Editing an antibody against a Bacteroides GSKIP domain-containing protein

The surface our antibody covers is a patch of beta strands with a helix beside it, on a GSKIP domain-containing protein from Bacteroides. It is rich in lysines, with scattered glutamates and a stretch of strand that offers both hydrophobic side chains and backbone for hydrogen bonding. All the structures and outcomes here are computed, with each design judged at its predicted interface, and nothing is measured.

Here is the target: MKEMQALNNLLTKTFLDISNEIRNIGYNVEYTNNSQKEYDSYCITRENEIYYILKMGITSPGTIKVQLEGNELILQKNTIKIVKNDTPQNIIEEIRKGFEPIISKIESMHTEAENIQ

And here are the antibody's starting variable domains: VH: DVQLQESGPSLVKPSQTLSLTCSVTGDSWTFDIWSWIRKFPGNRLEYMGYVAEEDNTYYNPSLKSRISITRDTSKNQYYLDLNSVTTEDTATYYCANLDDDYWGQGTLVTVSA VL: DIVLTQSPATLSVTPGNSVSLSCRASQSVYKFLHWYQQKSHESPRLLIKYASTLVSGIPSRFSGSGSGTDFTLSINSVETEDFGMYFCQQDHRPPYTFGGGTKLEIK

Folding the sequences together gives this model.
């Protein structure tokens, strides 16, 4: 159905703006296409080293999952619930809220890494 | 909706292996994280570990030499094995998807001679 | 390990009154602190995630505040169904840990 594709387009568009927040912390964000169709994957890099893998996808109508990985651990995960027939503007806002823990995890880990020595 | 149910023995002898199964029904996704948590007498909770996609696992260091968490995605089942148990392993064991707040009902396992 | 210390261990309250439950972390967990309720013979239920975000379907009389090391769960006008155990839980740094719990009971 076109509903899943429309939601995916909003997720992708909204993530473009969110990715700028990750860049402002000090990382590059690069799309990494893989053979799995259930989610998109992004490498978060600094000085050509991969620090994090960020995965996101629509798992059922109205459900978006996001996952941050690093050092072979799942560092942060969040589930975003979208109300049926919600407006695009409200959906964008819910997506932004859903990424707040991911951004905060990257920020906290970046701050802790800089404070070492 | 997703439902989780723990199954396995309710009584295990010291030095044996405690083995539990978490059966998941409803829509699940390979991206999900499946955790084991136990609650001791006295209401203390301990996070034991998880298994996720591609057999990505994490074990609490306090248990790492004794614990194994595995999965069989064809059966939608997740397994806890805890080796060399003692009476201090008596607890109610839960499987959970913490991110979505899905919990099994819990199963009490008593370790007694 | 990050130790979460909850206080008080037991809190007796008359329905209709408001209460606050404390959780203190041994080191900063930023906002990665969550609150669970567990009633007798039930599984835990998530109330508040990320210190202050109310979970969908949880009554608005529940609220959370704090960041870093000091966190509070507040229940405005306690109802009879609110009695039970309350746990804080952190997922900032493995191993993920739970607090020792606060028992909310009728006075």
């Amino acid at each position: 159905m076109k509903e899943m594709q429309a939601l995916n387009n909003l997720l992708t568009k909204t993530f473009l703006d969110i990715s700028n927040e990750i860049r402002n912390i000090g990382y590059n964000v690069e799309y990494t296409n893989n053979s799995q169709k259930e989610y998109d994957s992004y490498c978060i890099t600094r000085e050509n080293e991969i620090y994090y893998i960020l995965k996101m996808g629509i798992t059922s109508p109205g459900t978006i999952k996001v996952q941050l990985e690093g050092n072979e651990l799942i560092l942060q995960k969040n589930t975003i619930k979208i109300v049926k027939n919600d407006t695009p503007q409200n959906i964008i806002e819910e997506i932004r809220k859903g990424f707040e823990p991911i951004i905060s995890k990257i920020e906290s880990m970046h701050t802790e890494a800089e404070n070492i020595q | 909706d997703v439902q989780l149910q723990e199954s396995g023995p309710s009584l295990v002898k010291p030095s044996q292996t405690l083995s539990l199964t978490c059966s998941v029904t409803g829509d699940s996704w390979t991206f999900d994280i499946w955790s084991w948590i136990r609650k001791f007498p006295g209401n203390r909770l301990e996070y034991m570990g998880y298994v996720a996609e591609e057999d990505n696992t994490y074990y609490n260091p306090s248990l790492k030499s004794r614990i194994s968490i595995t999965r069989d995605t064809s059966k939608n089942q997740y397994y806890l094995d805890l080796n060399s148990v003692t009476t201090e392993d008596t607890a109610t064991y839960y499987c959970a998807n913490l991110d979505d707040d899905y919990w099994g009902q819990g199963t009490l396992v008593t370790v007694s001679a | 390990d990050i130790v979460l210390t909850q206080s008080p261990a037991t809190l007796s309250v008359t329905p209709g009154n408001s209460v606050s439950l404390s959780c203190r972390a041994s080191q900063s967990v930023y906002k990665f602190l969550h609150w669970y309720q567990q009633k007798s013979h039930e599984s835990p239920r998530l109330l508040i995630k990320y210190a202050s975000t109310l979970v969908s379907g949880i009554p608005s009389r529940f609220s959370g505040s704090g960041s870093g090391t000091d966190f509070t769960l507040s229940i405005n006008s306690v109802e009879t169904e609110d009695f039970g155990m309350y746990f804080c839980q952190q997922d900032h740094r493995p191993p993920y840990t739970f607090g020792g719990g606060t028992k909310l009971e009728i006075k």

Numbering runs sequentially along each chain, without an antibody scheme. Each mutant is built on the best design so far, the incumbent, and compared with it.

We begin with heavy-chain Y58F/light-chain F32Y. The tyrosine rests on target Leu73, and the phenylalanine sits among target Gln76, Pro101, Ser104 and Lys105. Predicted binding is sharply reduced, and we keep the starting design. The mutant cannot be placed reliably on the target. An added hydroxyl may crowd the helix, but either edit could be responsible.

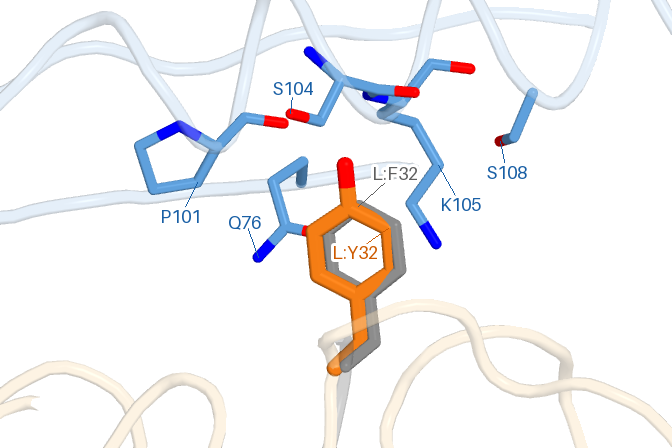
Light-chain F32Y by target Gln76, Pro101, Ser104 and Lys105, with the old side chain gray, the new one orange and the target's residues blue. Throughout, dashed lines are the polar contacts of just the one model drawn; the text goes by what most predictions agree on, which may be fewer bonds.

Next comes heavy-chain F31L/light-chain R93Y. The phenylalanine touches target Tyr39, Lys55, Lys65, Gln67 and Lys77, while the arginine forms a salt bridge with target Glu112. Computed binding goes up, and both edits carry forward. Heavy-chain Leu31 keeps most of the packing and gains a backbone hydrogen bond to target Lys77, whereas light-chain Tyr93 finds no consistent partner in this model. Perhaps the smaller leucine lets its loop settle closer.

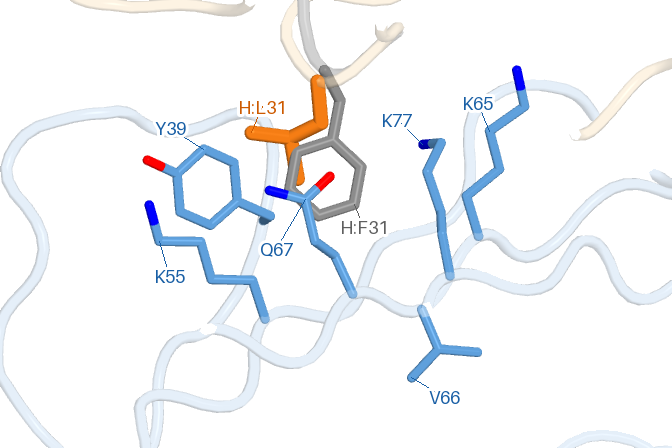
Heavy-chain F31L among target Tyr39, Lys55, Gln67 and Lys77.

Now take heavy-chain E54L/light-chain Y96R. The glutamate has no lasting contact, and the tyrosine only grazes target Ile74. This mutant ranks far worse, so we drop it. Its placement is uncertain, and the old contacts do not explain the loss, though arginine may be unwelcome near a hydrophobic patch.

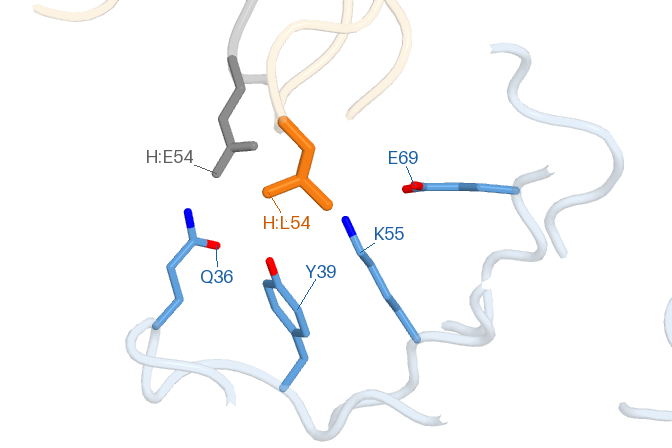
Heavy-chain E54L near target Gln36, Tyr39, Lys55 and Glu69.

In heavy-chain E53Q/light-chain D91W, we replace a glutamate that brushes target Tyr39 and Lys55, and an aspartate whose backbone bonds to target Lys105. Predicted binding is essentially unchanged, and the incumbent stays. The glutamine hydrogen-bonds to target Glu69. The tryptophan keeps the backbone bond, which may be why so large a change is tolerated.

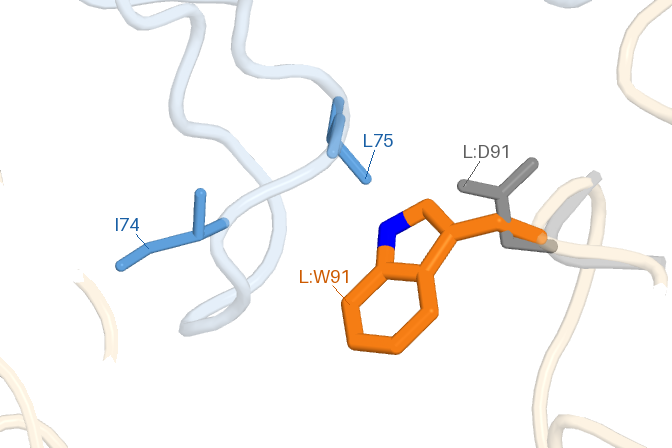
Light-chain D91W beside target Ile74 and Leu75.

What about heavy-chain I33T/light-chain F32L? The isoleucine lies against target Ile74 and Lys77, the phenylalanine against target Gln76, Ser104 and Lys105. Predicted affinity decreases steeply, and neither edit is kept. No dependable complex emerges, plausibly because both chains give up hydrophobic surface at once.

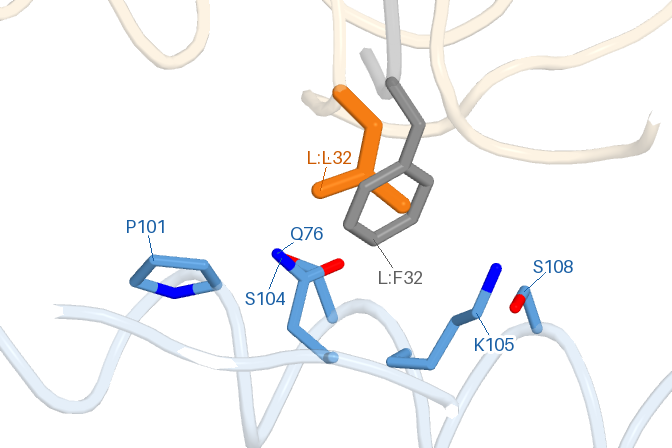
Light-chain F32L facing target Gln76, Ser104 and Lys105.

That leucine appears again in heavy-chain W29Q/light-chain F32L, where the outgoing tryptophan covers target Glu38, Tyr39, Gly57, Thr59 and Lys65. The pair ranks far below the incumbent and is discarded. Again the pose is unresolved. Suspicion falls on the loss of light-chain Phe32, although that residue has not been changed alone.

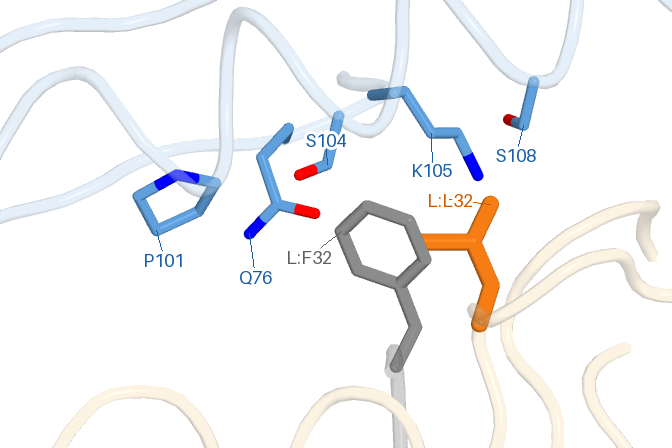
Light-chain F32L with target Gln76, Pro101, Ser104, Lys105 and Ser108.

Heavy-chain Y50R replaces a tyrosine that leans on target Ile74 and hydrogen-bonds to its backbone. Computed binding goes down a long way, so the tyrosine stays. We have no trustworthy pose, but a flexible, charged arginine probably cannot reproduce that pairing of ring and hydroxyl.

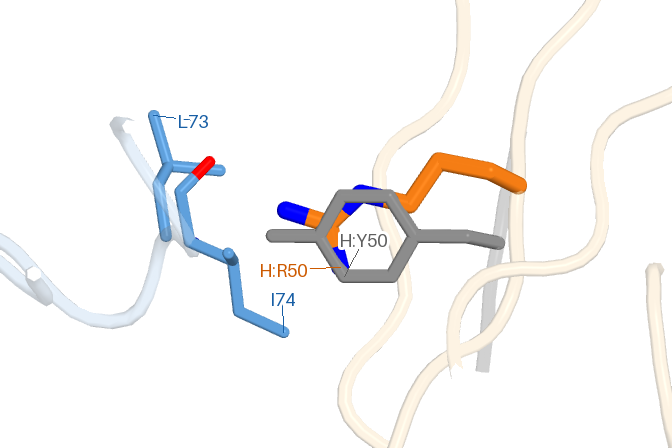
Heavy-chain Y50R next to target Leu73 and Ile74.

Light-chain P94L/Y96W faces the same stretch, with the proline against target Leu73 and the tyrosine just reaching target Ile74. Predicted binding is improved, making this the incumbent. The new residues make much the same contacts. Nearby, however, light-chain Asp91 gains a hydrogen bond to target Gln76, and light-chain His92 now presses against and bonds to target Lys105. The bulkier pair may help by repositioning the loop.

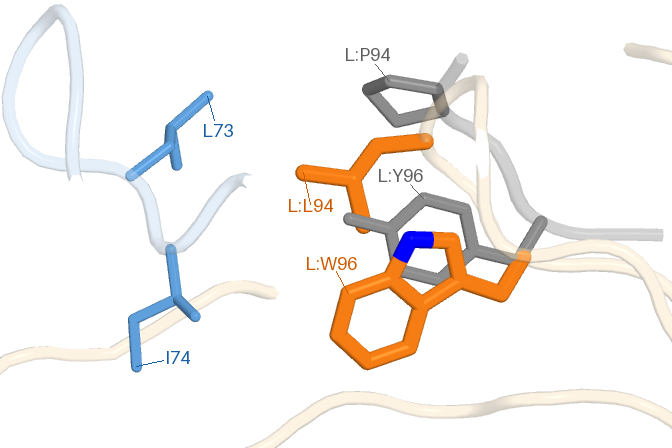
Light-chain P94L/Y96W alongside target Leu73 and Ile74.

With heavy-chain T30G, we change a threonine that hydrogen-bonds to target Glu38. The mutant ranks worse and is set aside. Glycine loses that bond, and the one between light-chain Asp91 and target Gln76 also disappears. Extra packing by heavy-chain Leu31 and Glu54 apparently does not compensate.

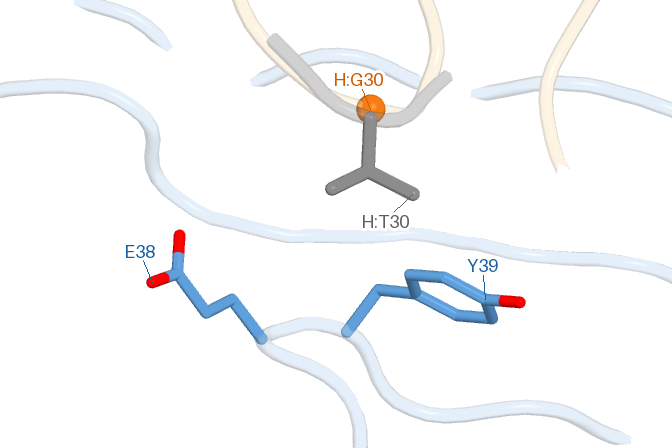
Heavy-chain T30G by target Glu38 and Tyr39.

Next door, heavy-chain W29F swaps the ring lying over target Glu38, Gly57, Thr59 and Lys65. Predicted affinity increases, and we adopt the edit. Phenylalanine keeps all those contacts except the glycine, while heavy-chain Glu53 gains a salt bridge to target Lys37. The smaller ring may let the neighbouring loop approach more favorably.

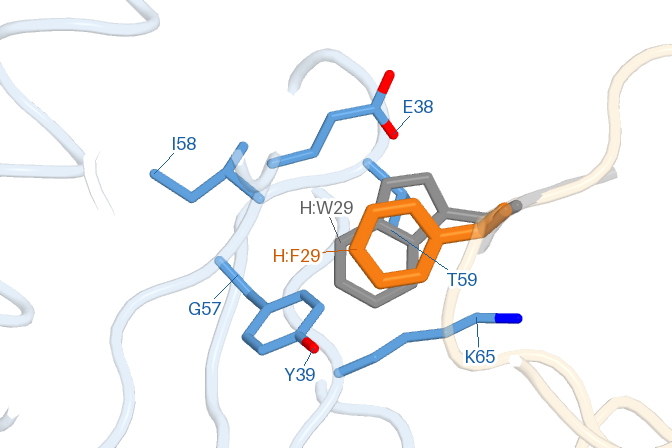
Heavy-chain W29F over target Glu38, Gly57, Thr59 and Lys65.

Consider heavy-chain I33V/light-chain Y93R. The isoleucine meets target Ile74 and Lys77, and the tyrosine by now touches and hydrogen-bonds to target Glu112. Computed binding holds about level, leaving the incumbent in place. Valine preserves the packing, and arginine restores the original salt bridge. This hints that heavy-chain F31L drove the earlier paired gain, though no mutant isolates it.

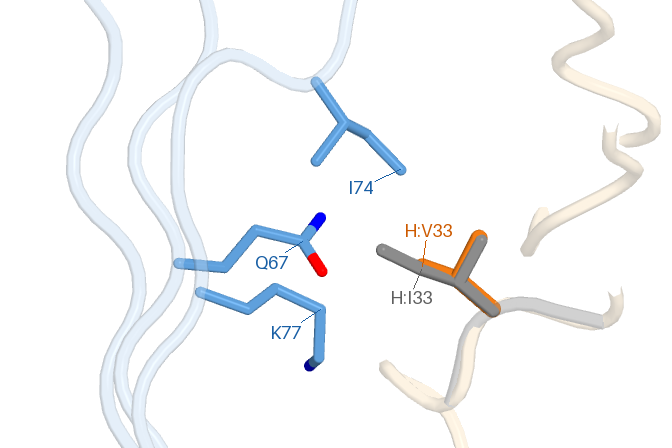
Heavy-chain I33V near target Gln67, Ile74 and Lys77.

We turn to light-chain K49R/Y50L. The framework lysine skims target Asn78 and Thr79. The tyrosine hydrogen-bonds to target Gln76, Asn78 and the Lys77 backbone, and also touches Pro101 there. Predicted binding is greatly reduced, and we keep neither edit. Arginine remains peripheral, and leucine retains only the proline contact, so the missing hydrogen bonds are the likelier cause.

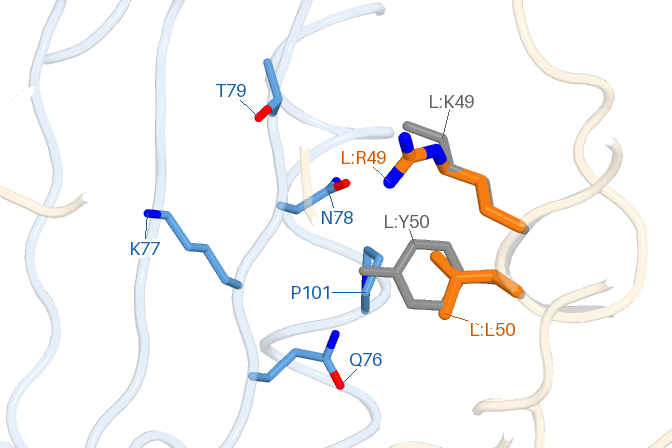
Light-chain K49R/Y50L with target Gln76 through Thr79 and Pro101.

Heavy-chain Y50V/light-chain D91H changes the tyrosine on target Ile74 and the aspartate bonded to target Gln76 and Lys105. It ranks much worse, and the incumbent stands. Valine merely grazes target Leu73, histidine keeps only the backbone bond to target Lys105, and heavy-chain Asp99 lets go of target Asn78 and Thr79. Given the arginine result, losing the tyrosine probably matters, though histidine may contribute.

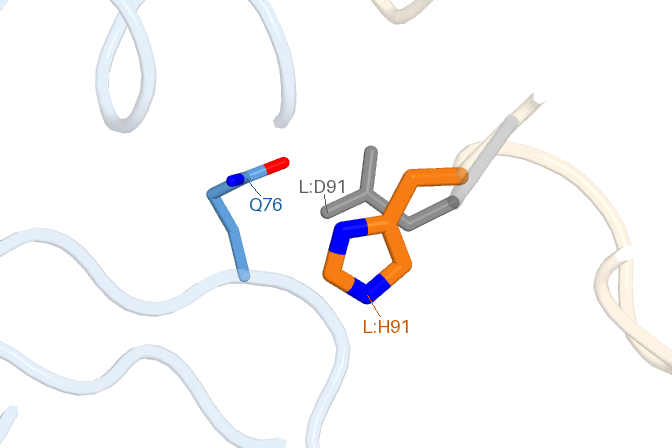
Light-chain D91H beside target Gln76.

In heavy-chain T30P/N56R, the outgoing threonine bonds to target Glu38, and the asparagine lightly touches target Glu72 and Ile74. Predicted affinity barely moves, so these edits are not taken up. Proline nestles against target Glu38 and Tyr39. Arginine forms a salt bridge with target Glu69 but sits near the target's positive Lys55, so gains and costs may cancel.

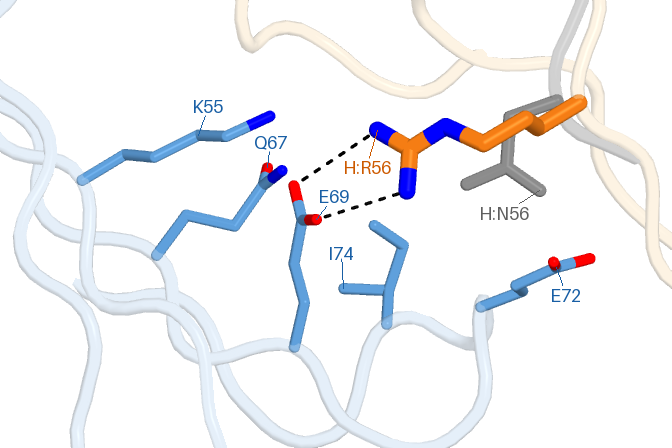
Heavy-chain N56R among target Lys55, Glu69, Glu72 and Ile74.

Then we have heavy-chain F29W/E53Q. The phenylalanine covers target Glu38, Thr59 and Lys65. The glutamate now pairs with target Lys37 and Lys55 and bonds to target Tyr39, while lying near the target's like-charged Glu69. Computed binding goes down, and the incumbent remains. Tryptophan trades target Glu38 for Gly57, and glutamine keeps the hydrogen bond but neither salt bridge. Both edits may cost something, since the earlier, neutral mutant with glutamine had no such bridges to lose.

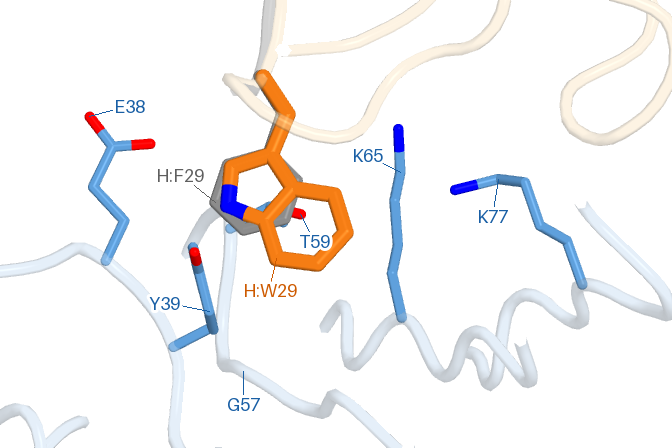
Heavy-chain F29W above target Glu38, Gly57, Thr59 and Lys65.

Heavy-chain E53Y changes only that glutamate, the partner of target Lys37, Tyr39 and Lys55. Predicted binding is reduced, and we keep the glutamate. The new ring hardly reaches target Tyr39 and both salt bridges vanish, suggesting that charge matters more than bulk here.

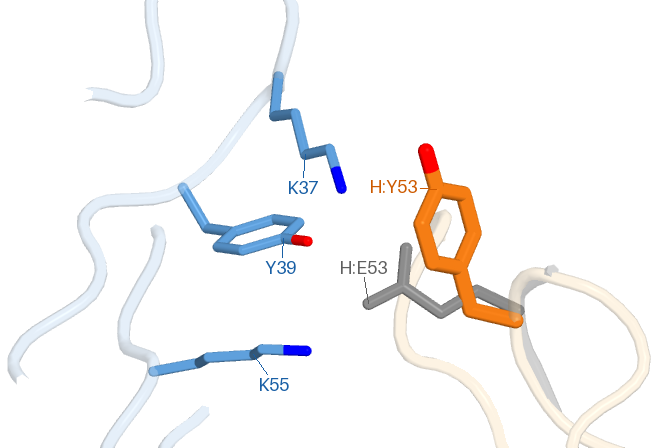
Heavy-chain E53Y near target Lys37, Tyr39 and Lys55.

The best design therefore carries heavy-chain W29F/F31L and light-chain R93Y/P94L/Y96W, and it ranks far better than the start in predicted binding.

Its sequence is: VH: DVQLQESGPSLVKPSQTLSLTCSVTGDSFTLDIWSWIRKFPGNRLEYMGYVAEEDNTYYNPSLKSRISITRDTSKNQYYLDLNSVTTEDTATYYCANLDDDYWGQGTLVTVSA VL: DIVLTQSPATLSVTPGNSVSLSCRASQSVYKFLHWYQQKSHESPRLLIKYASTLVSGIPSRFSGSGSGTDFTLSINSVETEDFGMYFCQQDHYLPWTFGGGTKLEIK

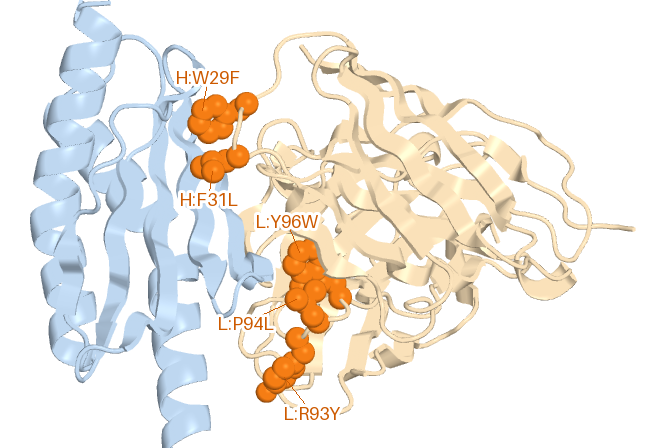
The whole final complex, with the target pale blue, the binder pale orange and side chains that differ from the start as orange spheres.

So what does this target want? The predictions favor tyrosine at position 50 of both chains, each combining packing with a hydrogen bond to the target's backbone, and phenylalanine at light-chain 32 against the helix. They favor acids facing the lysines: heavy-chain Glu53 at target Lys37 and Lys55 and, judging from contacts alone, heavy-chain Asp32 and Asp100 at target Lys65.

Along the first heavy-chain loop, they prefer phenylalanine to tryptophan at 29, a side chain that reaches target Glu38 at 30, probably leucine at 31, and isoleucine or valine at 33. Light-chain Leu94 and Trp96 are favored as a pair, while light-chain 93 appears to accept tyrosine or arginine. The changes to avoid, by these predictions, are replacing either anchoring tyrosine, cutting heavy-chain 30 back to glycine and removing the charge of heavy-chain Glu53 once it pairs with the lysines. With less certainty, they also count against altering light-chain Phe32 or putting arginine at light-chain 96.